Client: The target is mitochondrial Cx9C motif-containing protein 4 from Ophiocordyceps australis: MTKDSPRSDVDAQPPCHPRACAIQNCLVSNNYNEAKCQAAVRALYDCCDAFYERYGNDASTPSCPMASLLQLKMRQLNKQN

My starting antibody Fv is: VH: EVQLVESGGGLIQPGGSLRLSCAASGFTFSSYAMSWVRQAPGKGLEWVSVIYLGGVTGYADSVKGRFTISRDNSKNTLYLQMSSLRAEDTAVYYCARTRRGYFLYWGQGTMVTVSS VL: DIQMTQSPFTLSASVGDRVTITCRASQSIDLFVNWYQQKPGKAPKLLIYATDELHSGVPSRFSGSESGTDFTLTISSLQPEDFATYYCQQSFSSPWTFGQGTKVEIK

Here is the predicted structure of the unmutated complex.
Amino acid sequence: MTKDSPRSDVDAQPPCHPRACAIQNCLVSNNYNEAKCQAAVRALYDCCDAFYERYGNDASTPSCPMASLLQLKMRQLNKQN
Amino acid sequence: EVQLVESGGGLIQPGGSLRLSCAASGFTFSSYAMSWVRQAPGKGLEWVSVIYLGGVTGYADSVKGRFTISRDNSKNTLYLQMSSLRAEDTAVYYCARTRRGYFLYWGQGTMVTVSS
Amino acid sequence: DIQMTQSPFTLSASVGDRVTITCRASQSIDLFVNWYQQKPGKAPKLLIYATDELHSGVPSRFSGSESGTDFTLTISSLQPEDFATYYCQQSFSSPWTFGQGTKVEIK
């Protein structure tokens, strides 16, 4: 497991918290230009995907959207490519 | 391409033990959760057990304490150790690659018959 | 445990027919319903996951939808290779449970 893997932050408290923090830091650094923070958003969703894989689609963490919303958000993000 | 091949099924008496194997190929085995799903003759499907990447396991209530799922990533092999077998365990046992509770790829199954 | 009640248990249809199979969950399961096709003597195959997402290689005549806790698999124009048994399955909460199956037979 690498230090840079967003999926490893499933073990954080609360799960995926560092990835949520990274989005806020990116937005502050870029004058809330969300387009410049897509990589940070993808990293959060990757962590949240790993979280739901490990704990089930009925689990929750403050750092992640609900599992069903995550499904929709990831579909939307992948279509923009 | 993705292949899952189960083996180790057979005829066993009630109370007996049996170990099923599933040989995986065509994908990075260590990167995926794996499950056993069974089907009694003429009946529907029943999830039996899952093992996740970090070795966390889950079991259906009907098999808890009697069955143990395990994996050997160096051999690309999934196992199901079955003990204290009962007639209701008679089924075809499928190995399946699992993602967030659904089963993308399935083996062709191995038959376990528990009969006196 | 979440029960998945599938209907009908058996359905007779002709090639070209529109076929609808329904699955009702005993509680809210969000969008976490999956559909499988199984032919005699063969392993099941995934058709649809997350209510309406077609698995790779699945023909577009298959579709899924939901209304509350009722989930539907639709085959818009039945083909000869579609005569099989179909299962719904919830992946919202462990233990992951299946419906009893719907056998689609040739009329």
């Amino acid at each position: 497991m690498t230090k840079d893997s967003p999926r490893s932050d499933v073990d954080a408290q609360p799960p995926c918290h560092p990835r949520a923090c990274a989005i806020q830091n990116c937005l502050v650094s870029n004058n809330y230009n969300e387009a410049k923070c897509q990589a940070a958003v993808r990293a959060l969703y990757d962590c949240c995907d790993a979280f739901y894989e490990r704990y089930g689609n009925d689990a929750s963490t403050p750092s992640c959207p609900m599992a069903s919303l995550l499904q929709l958000k990831m579909r939307q993000l992948n279509k923009q490519n | 391409e993705v292949q899952l091949v189960e083996s180790g099924g057979g005829l066993i008496q009630p109370g007996g033990s049996l170990r099923l194997s599933c040989a995986a190929s065509g994908f990075t085995f260590s990167s995926y959760a794996m499950s056993w799903v069974r089907q009694a003759p003429g009946k529907g499907l029943e999830w039996v057990s899952v093992i996740y990447l970090g070795g966390v396991t889950g079991y259906a209530d009907s098999v808890k304490g009697r069955f143990t799922i395990s994996r050997d990533n160096s051999k690309n092999t999934l196992y199901l150790q079955m003990s204290s077998l009962r007639a209701e365990d008679t089924a075809v046992y499928y190995c399946a690659r699992t993602r967030r509770g659904y089963f993308l790829y399935w083996g062709q199954g191995t038959m376990v018959t528990v009969s006196s | 445990d979440i029960q998945m009640t599938q209907s009908p248990f058996t359905l007779s249809a002709s090639v070209g027919d529109r076929v609808t199979i329904t699955c009702r969950a005993s509680q809210s399961i969000d969008l976490f319903v999956n559909w499988y096709q199984q032919k005699p003597g063969k392993a099941p195959k995934l058709l649809i996951y997350a209510t309406d997402e077609l698995h790779s290689g699945v023909p577009s005549r298959f579709s899924g939808s939901e209304s509350g806790t009722d989930f539907t698999l639709t085959i818009s124009s039945l083909q000869p290779e579609d005569f099989a048994t179909y299962y719904c399955q919830q992946s919202f909460s462990s233990p992951w449970t299946f419906g009893q199956g719907t056998k689609v037979e040739i009329k």

Where do they meet?

Consultant: Numbering runs sequentially along each chain. Heavy Arg99 and Arg100, in CDR-H3, form salt bridges with Asp49 on a target helix. Heavy Arg100, light Ser91, light Phe92 and light Ser93 hold the target's Asn57–Asp58 loop. Light CDR-L1 and CDR-L2 face another target helix, carrying Ala67, Ser68, Gln71 and Arg75. All structures and outcomes here are computed, and none is measured.

Client: What does light S91D/F92H do as a first step?

Consultant: Predicted affinity falls. In CDR-L3, position 91 loses its backbone hydrogen bond to target Asn57, and His92 gives up phenylalanine's hold on target Asn57 and Asp58. Heavy Arg100's bonds to Asn57 go too. An added carboxylate near Asp58 may be unwelcome.

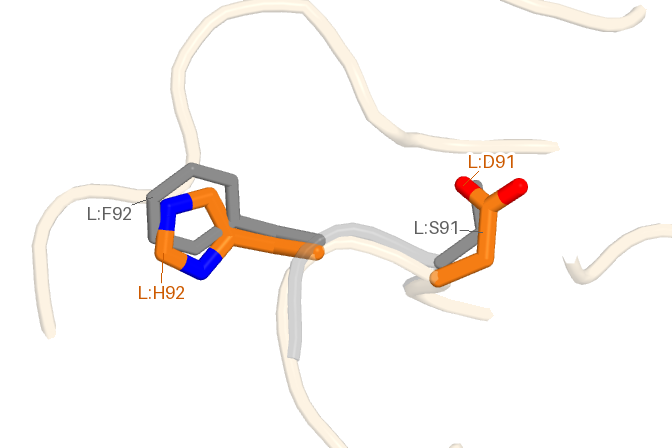
Light S91D/F92H, with the old binder overlaid on the new pose, has old side chains gray and new ones orange, while target residues, blue elsewhere, are too distant to draw. Here and below, any dashes link polar atoms that lie close in one sampled model; the text counts only contacts that most of the models share.

Client: And heavy R99Q/light A50S?

Consultant: The pair underperforms the starting design in silico. Light Ser50 hydrogen-bonds to target Gln71, where alanine only packed, but neutral heavy Gln99 loses the salt bridge to target Asp49. The new bond probably cannot repay the lost charge pairing.

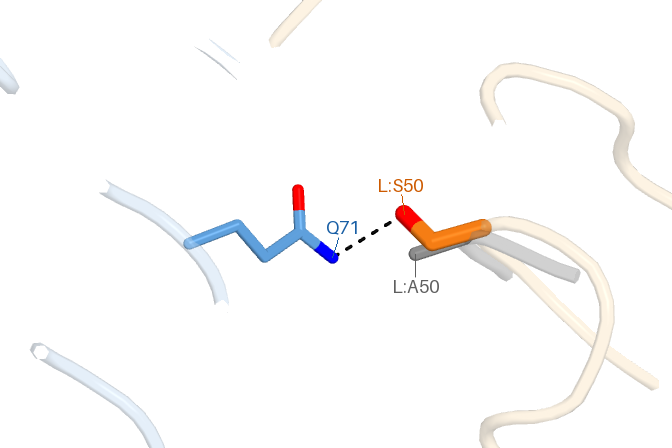
Light A50S is shown with target Gln71.

Client: What about heavy R100Y/light F92R?

Consultant: The modelled interface deteriorates. Heavy Tyr100 hydrogen-bonds to target Asp49, but lacks arginine's salt bridge and its bonds to target Glu53 and Asn57. Light Arg92 leaves the loop for target Ser68, and the binder settles differently, loosening CDR-L1's contacts.

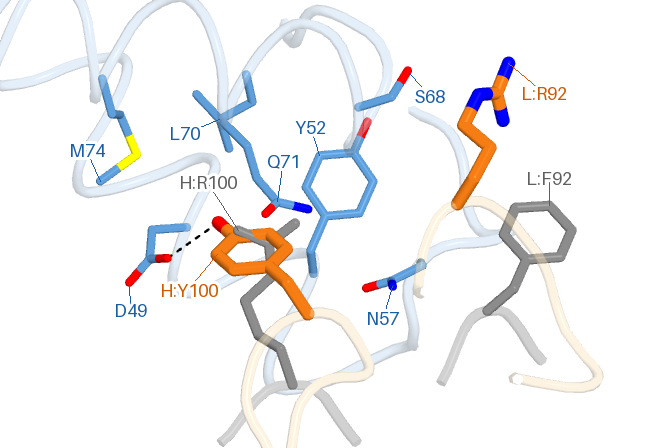
Heavy R100Y/light F92R appears with target residues including Asp49, Asn57, Ser68 and Gln71.

Client: Suppose the step is heavy R100L/light D52S.

Consultant: Predicted affinity falls steeply, and the antibody can no longer be placed reliably. The mutations remove salt bridges to target Asp49 and Arg75, respectively. Leucine also has no side-chain hydrogen-bond donors, which plausibly matters in such polar surroundings.

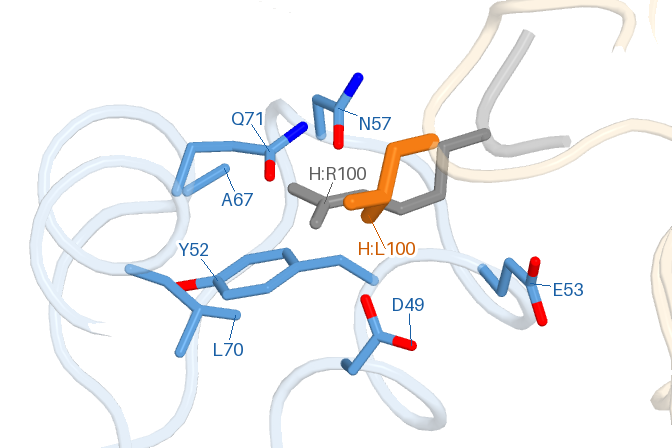
Heavy R100L is shown among target residues including Asp49, Tyr52, Glu53 and Asn57.

Client: How does heavy Y52F/light F32L fare?

Consultant: It underperforms in silico. Light Phe32 lay against target Asn57, Ala67 and Ser68, whereas leucine meets Ser68 and Gln71. Heavy residue 52 moves from target Glu53 to Gly56, and in the altered pose heavy Arg100 releases Asn57. The light-chain ring may help seat that loop.

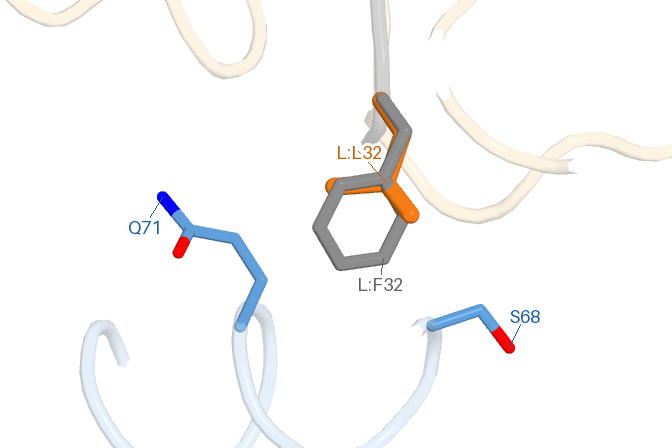
Light F32L appears with target Ser68 and Gln71, the old binder overlaid on the new pose.

Client: And heavy Y52R/light L31T?

Consultant: Predicted affinity rises, so this replaces the start as the working design. In CDR-H2, tyrosine simply rested on target Glu53; arginine hydrogen-bonds to its backbone and lies along target Arg54. Heavy Val56 also meets Arg54, and heavy Arg99 gains a salt bridge to Glu53. Light Thr31 keeps little of leucine's contact with target Ser68. The contacts point to arginine, a long donor suited to exposed backbone carbonyls, though the mutations arrive together.

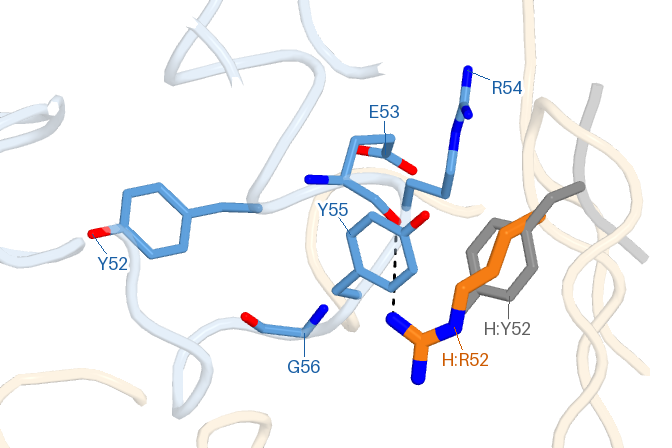
Heavy Y52R is shown beside target Tyr52 through Gly56.

Client: From there, what does heavy R99F/light F92M do?

Consultant: The modelled interface deteriorates sharply. Heavy Phe99 rests against target Asp49 but cannot form arginine's salt bridges to Asp49 and Glu53, likely leaving those charges poorly compensated. Light Met92 still touches target Asp58, but loses the backbone hydrogen bond and the packing on Asn57.

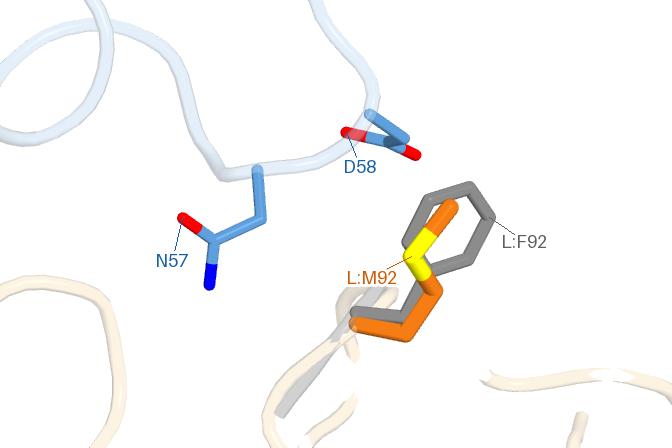
Light F92M appears with target Asn57 and Asp58.

Client: What about light D30F/S91L?

Consultant: It badly underperforms the working design in silico. Phe30 trades a hydrogen bond to target Ser68 for packing on Met66 and Ser68. Leu91 keeps the backbone bond to target Asn57, while heavy Arg99 loses target Glu53. These changes do not fully explain so large a drop.

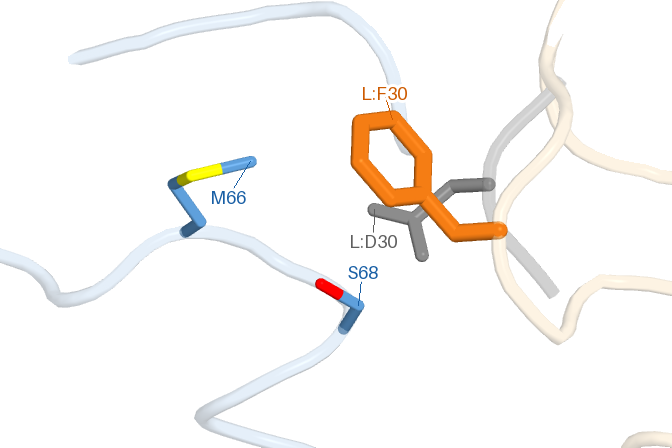
Light D30F is shown with target Met66 and Ser68.

Client: And heavy R99H/light F92D?

Consultant: Predicted affinity falls a long way. Histidine, shorter and mostly neutral, offers target Asp49 a hydrogen bond in place of arginine's salt bridges. Light Asp92 only grazes the target loop, possibly repelled by Asp58, and light Ser93 loses its bond to that residue. A new bond from heavy Arg100 to target Gln71 does not rescue the pair.

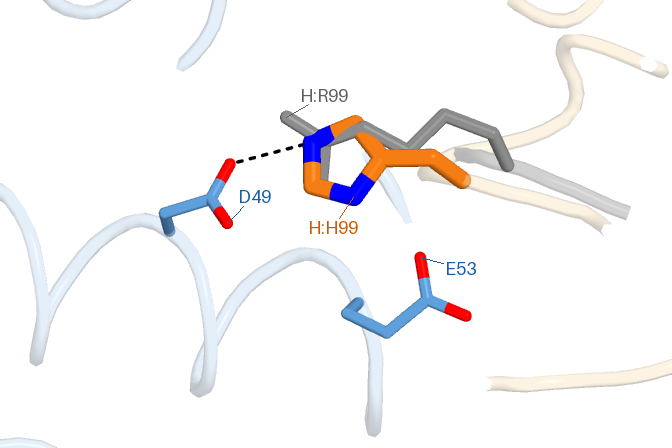
Heavy R99H appears with target Asp49 and Glu53.

Client: How about heavy L53I/light D30P?

Consultant: Here the modelled interface deteriorates. Heavy Ile53, like leucine, hardly reaches the target. Light Pro30 cannot hydrogen-bond to target Ser68, and its rigid ring may disturb nearby loops: light Phe92 loses its backbone bond to target Asp58. Heavy Val56 also leaves target Arg54.

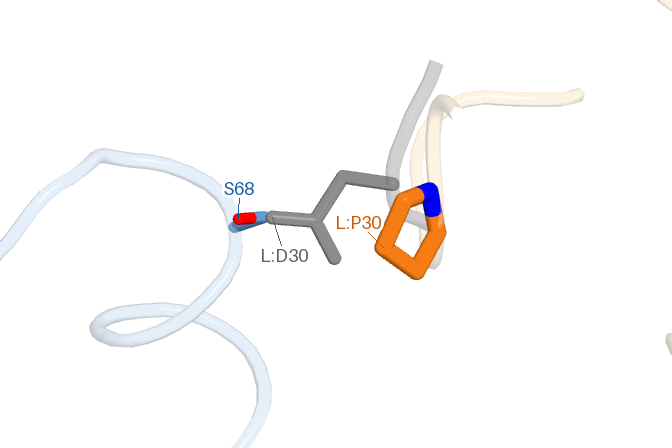
Light D30P is shown with target Ser68, the old binder overlaid on the new pose.

Client: What happens with heavy G54E/light D30L?

Consultant: Predicted affinity falls. Heavy Glu54 forms a salt bridge with target Arg54, which glycine scarcely touched, but heavy Val56 loses its contact there. Light Leu30 packs against target Met66 and Ser68 without aspartate's hydrogen bond. Every replacement at light position 30 loses that bond, suggesting that nonpolar contact is a poor substitute.

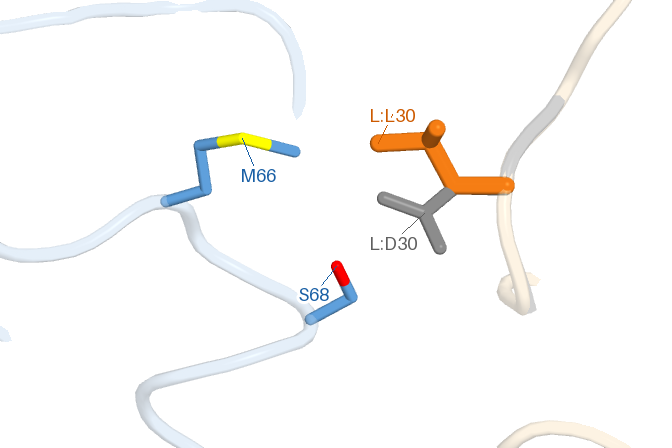
Light D30L appears with target Met66 and Ser68.

Client: And the step to heavy R52Y/light E53N?

Consultant: It underperforms in silico. The restored tyrosine rests on target Glu53 without the backbone bond, and the contacts gained by heavy Val56 and Arg99 vanish, consistent with Arg52 supporting them. Light Asn53 reduces a salt bridge with target Arg75 to a hydrogen bond, which may also cost something.

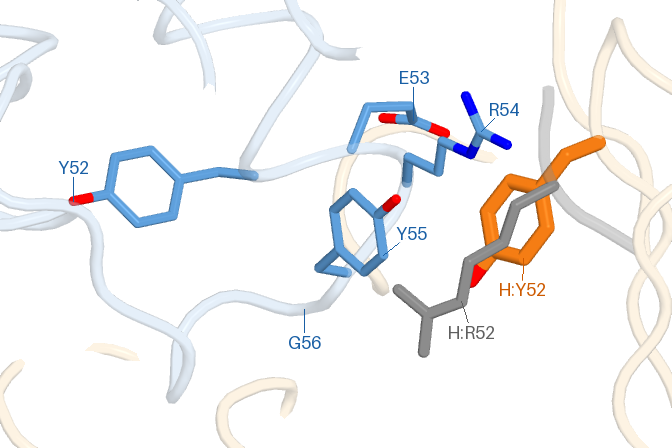
Heavy R52Y is shown beside target Tyr52 through Gly56.

Client: What about light T31Y/F32H?

Consultant: The modelled interface deteriorates severely, leaving no dependable pose. Thr31 only skimmed target Ser68, so tyrosine may crowd it, while histidine is smaller and more polar than the phenylalanine covering target Asn57, Ala67 and Ser68. Either could be responsible.

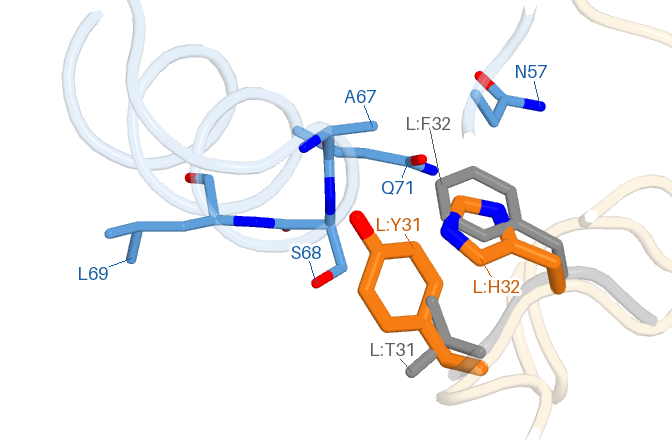
Light T31Y/F32H is overlaid on the earlier pose, near target residues including Asn57, Ala67 and Ser68.

Client: And heavy R52Y/light F92D?

Consultant: Predicted affinity falls drastically, again without a trustworthy placement. The step removes both the arginine that bonded to target Glu53's backbone and the ring lying against the Asn57–Asp58 loop. Weakening both patches together may be too much.

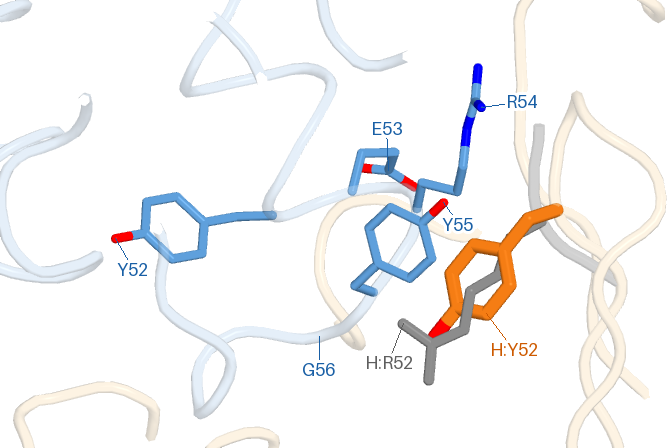
Heavy R52Y is overlaid on the earlier pose, beside target Tyr52 through Gly56.

Client: What does heavy A33P/L53W do?

Consultant: It outperforms the working design in silico, and both mutations are kept. Leu53 hardly reached target Arg54; tryptophan spreads across target Arg7, Val10, Ala50, Glu53 and Arg54, and hydrogen-bonds to Ala50's backbone. Its broad ring and NH donor seem suited to this mixed surface. Pro33, in CDR-H1, presses on Glu53, which alanine only brushed. Heavy Ser31 and Arg52 gain bonds to Arg7 and Arg54's backbone, respectively. The two mutations' shares cannot be separated.

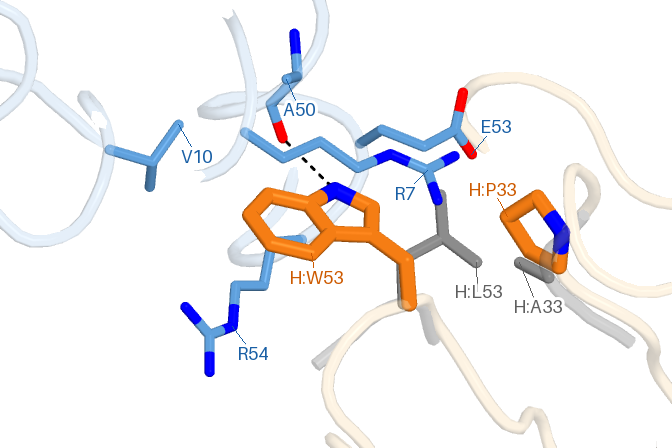
Heavy A33P/L53W appears with target Arg7, Val10, Ala50, Glu53 and Arg54.

Client: Which design is best overall?

Consultant: The one carrying heavy A33P/Y52R/L53W and light L31T. It far outperforms the start in silico, with a confidently modelled interface: VH: EVQLVESGGGLIQPGGSLRLSCAASGFTFSSYPMSWVRQAPGKGLEWVSVIRWGGVTGYADSVKGRFTISRDNSKNTLYLQMSSLRAEDTAVYYCARTRRGYFLYWGQGTMVTVSS VL: DIQMTQSPFTLSASVGDRVTITCRASQSIDTFVNWYQQKPGKAPKLLIYATDELHSGVPSRFSGSESGTDFTLTISSLQPEDFATYYCQQSFSSPWTFGQGTKVEIK

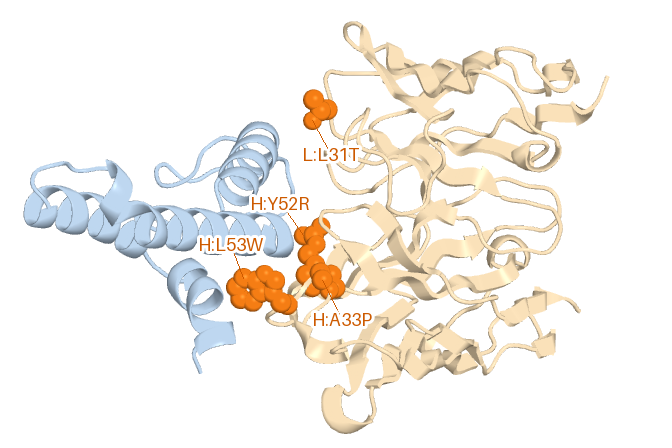
The final complex shows the target pale blue, the binder pale orange and side chains differing from the start as orange spheres.

Client: So what does this target want?

Consultant: The predictions favor arginines at heavy 99 and 100, facing target Asp49 and Glu53, with Arg100 also bonding to Asn57. They favor a long donor at heavy 52, and tryptophan at heavy 53 alongside Pro33, extending the interface toward target Arg7 and Val10. On the light chain, they favor phenylalanines at 32 and 92 against the target loop, serines at 91 and 93, aspartate at 30 for target Ser68, and glutamate at 53 for target Arg75.

Since the mutations come in pairs, each preference is an inference. On that basis, avoid neutralizing the CDR-H3 arginines, putting acids near target Asp58, replacing those light-chain rings, or trading the hydrogen bond to target Ser68 for nonpolar contact.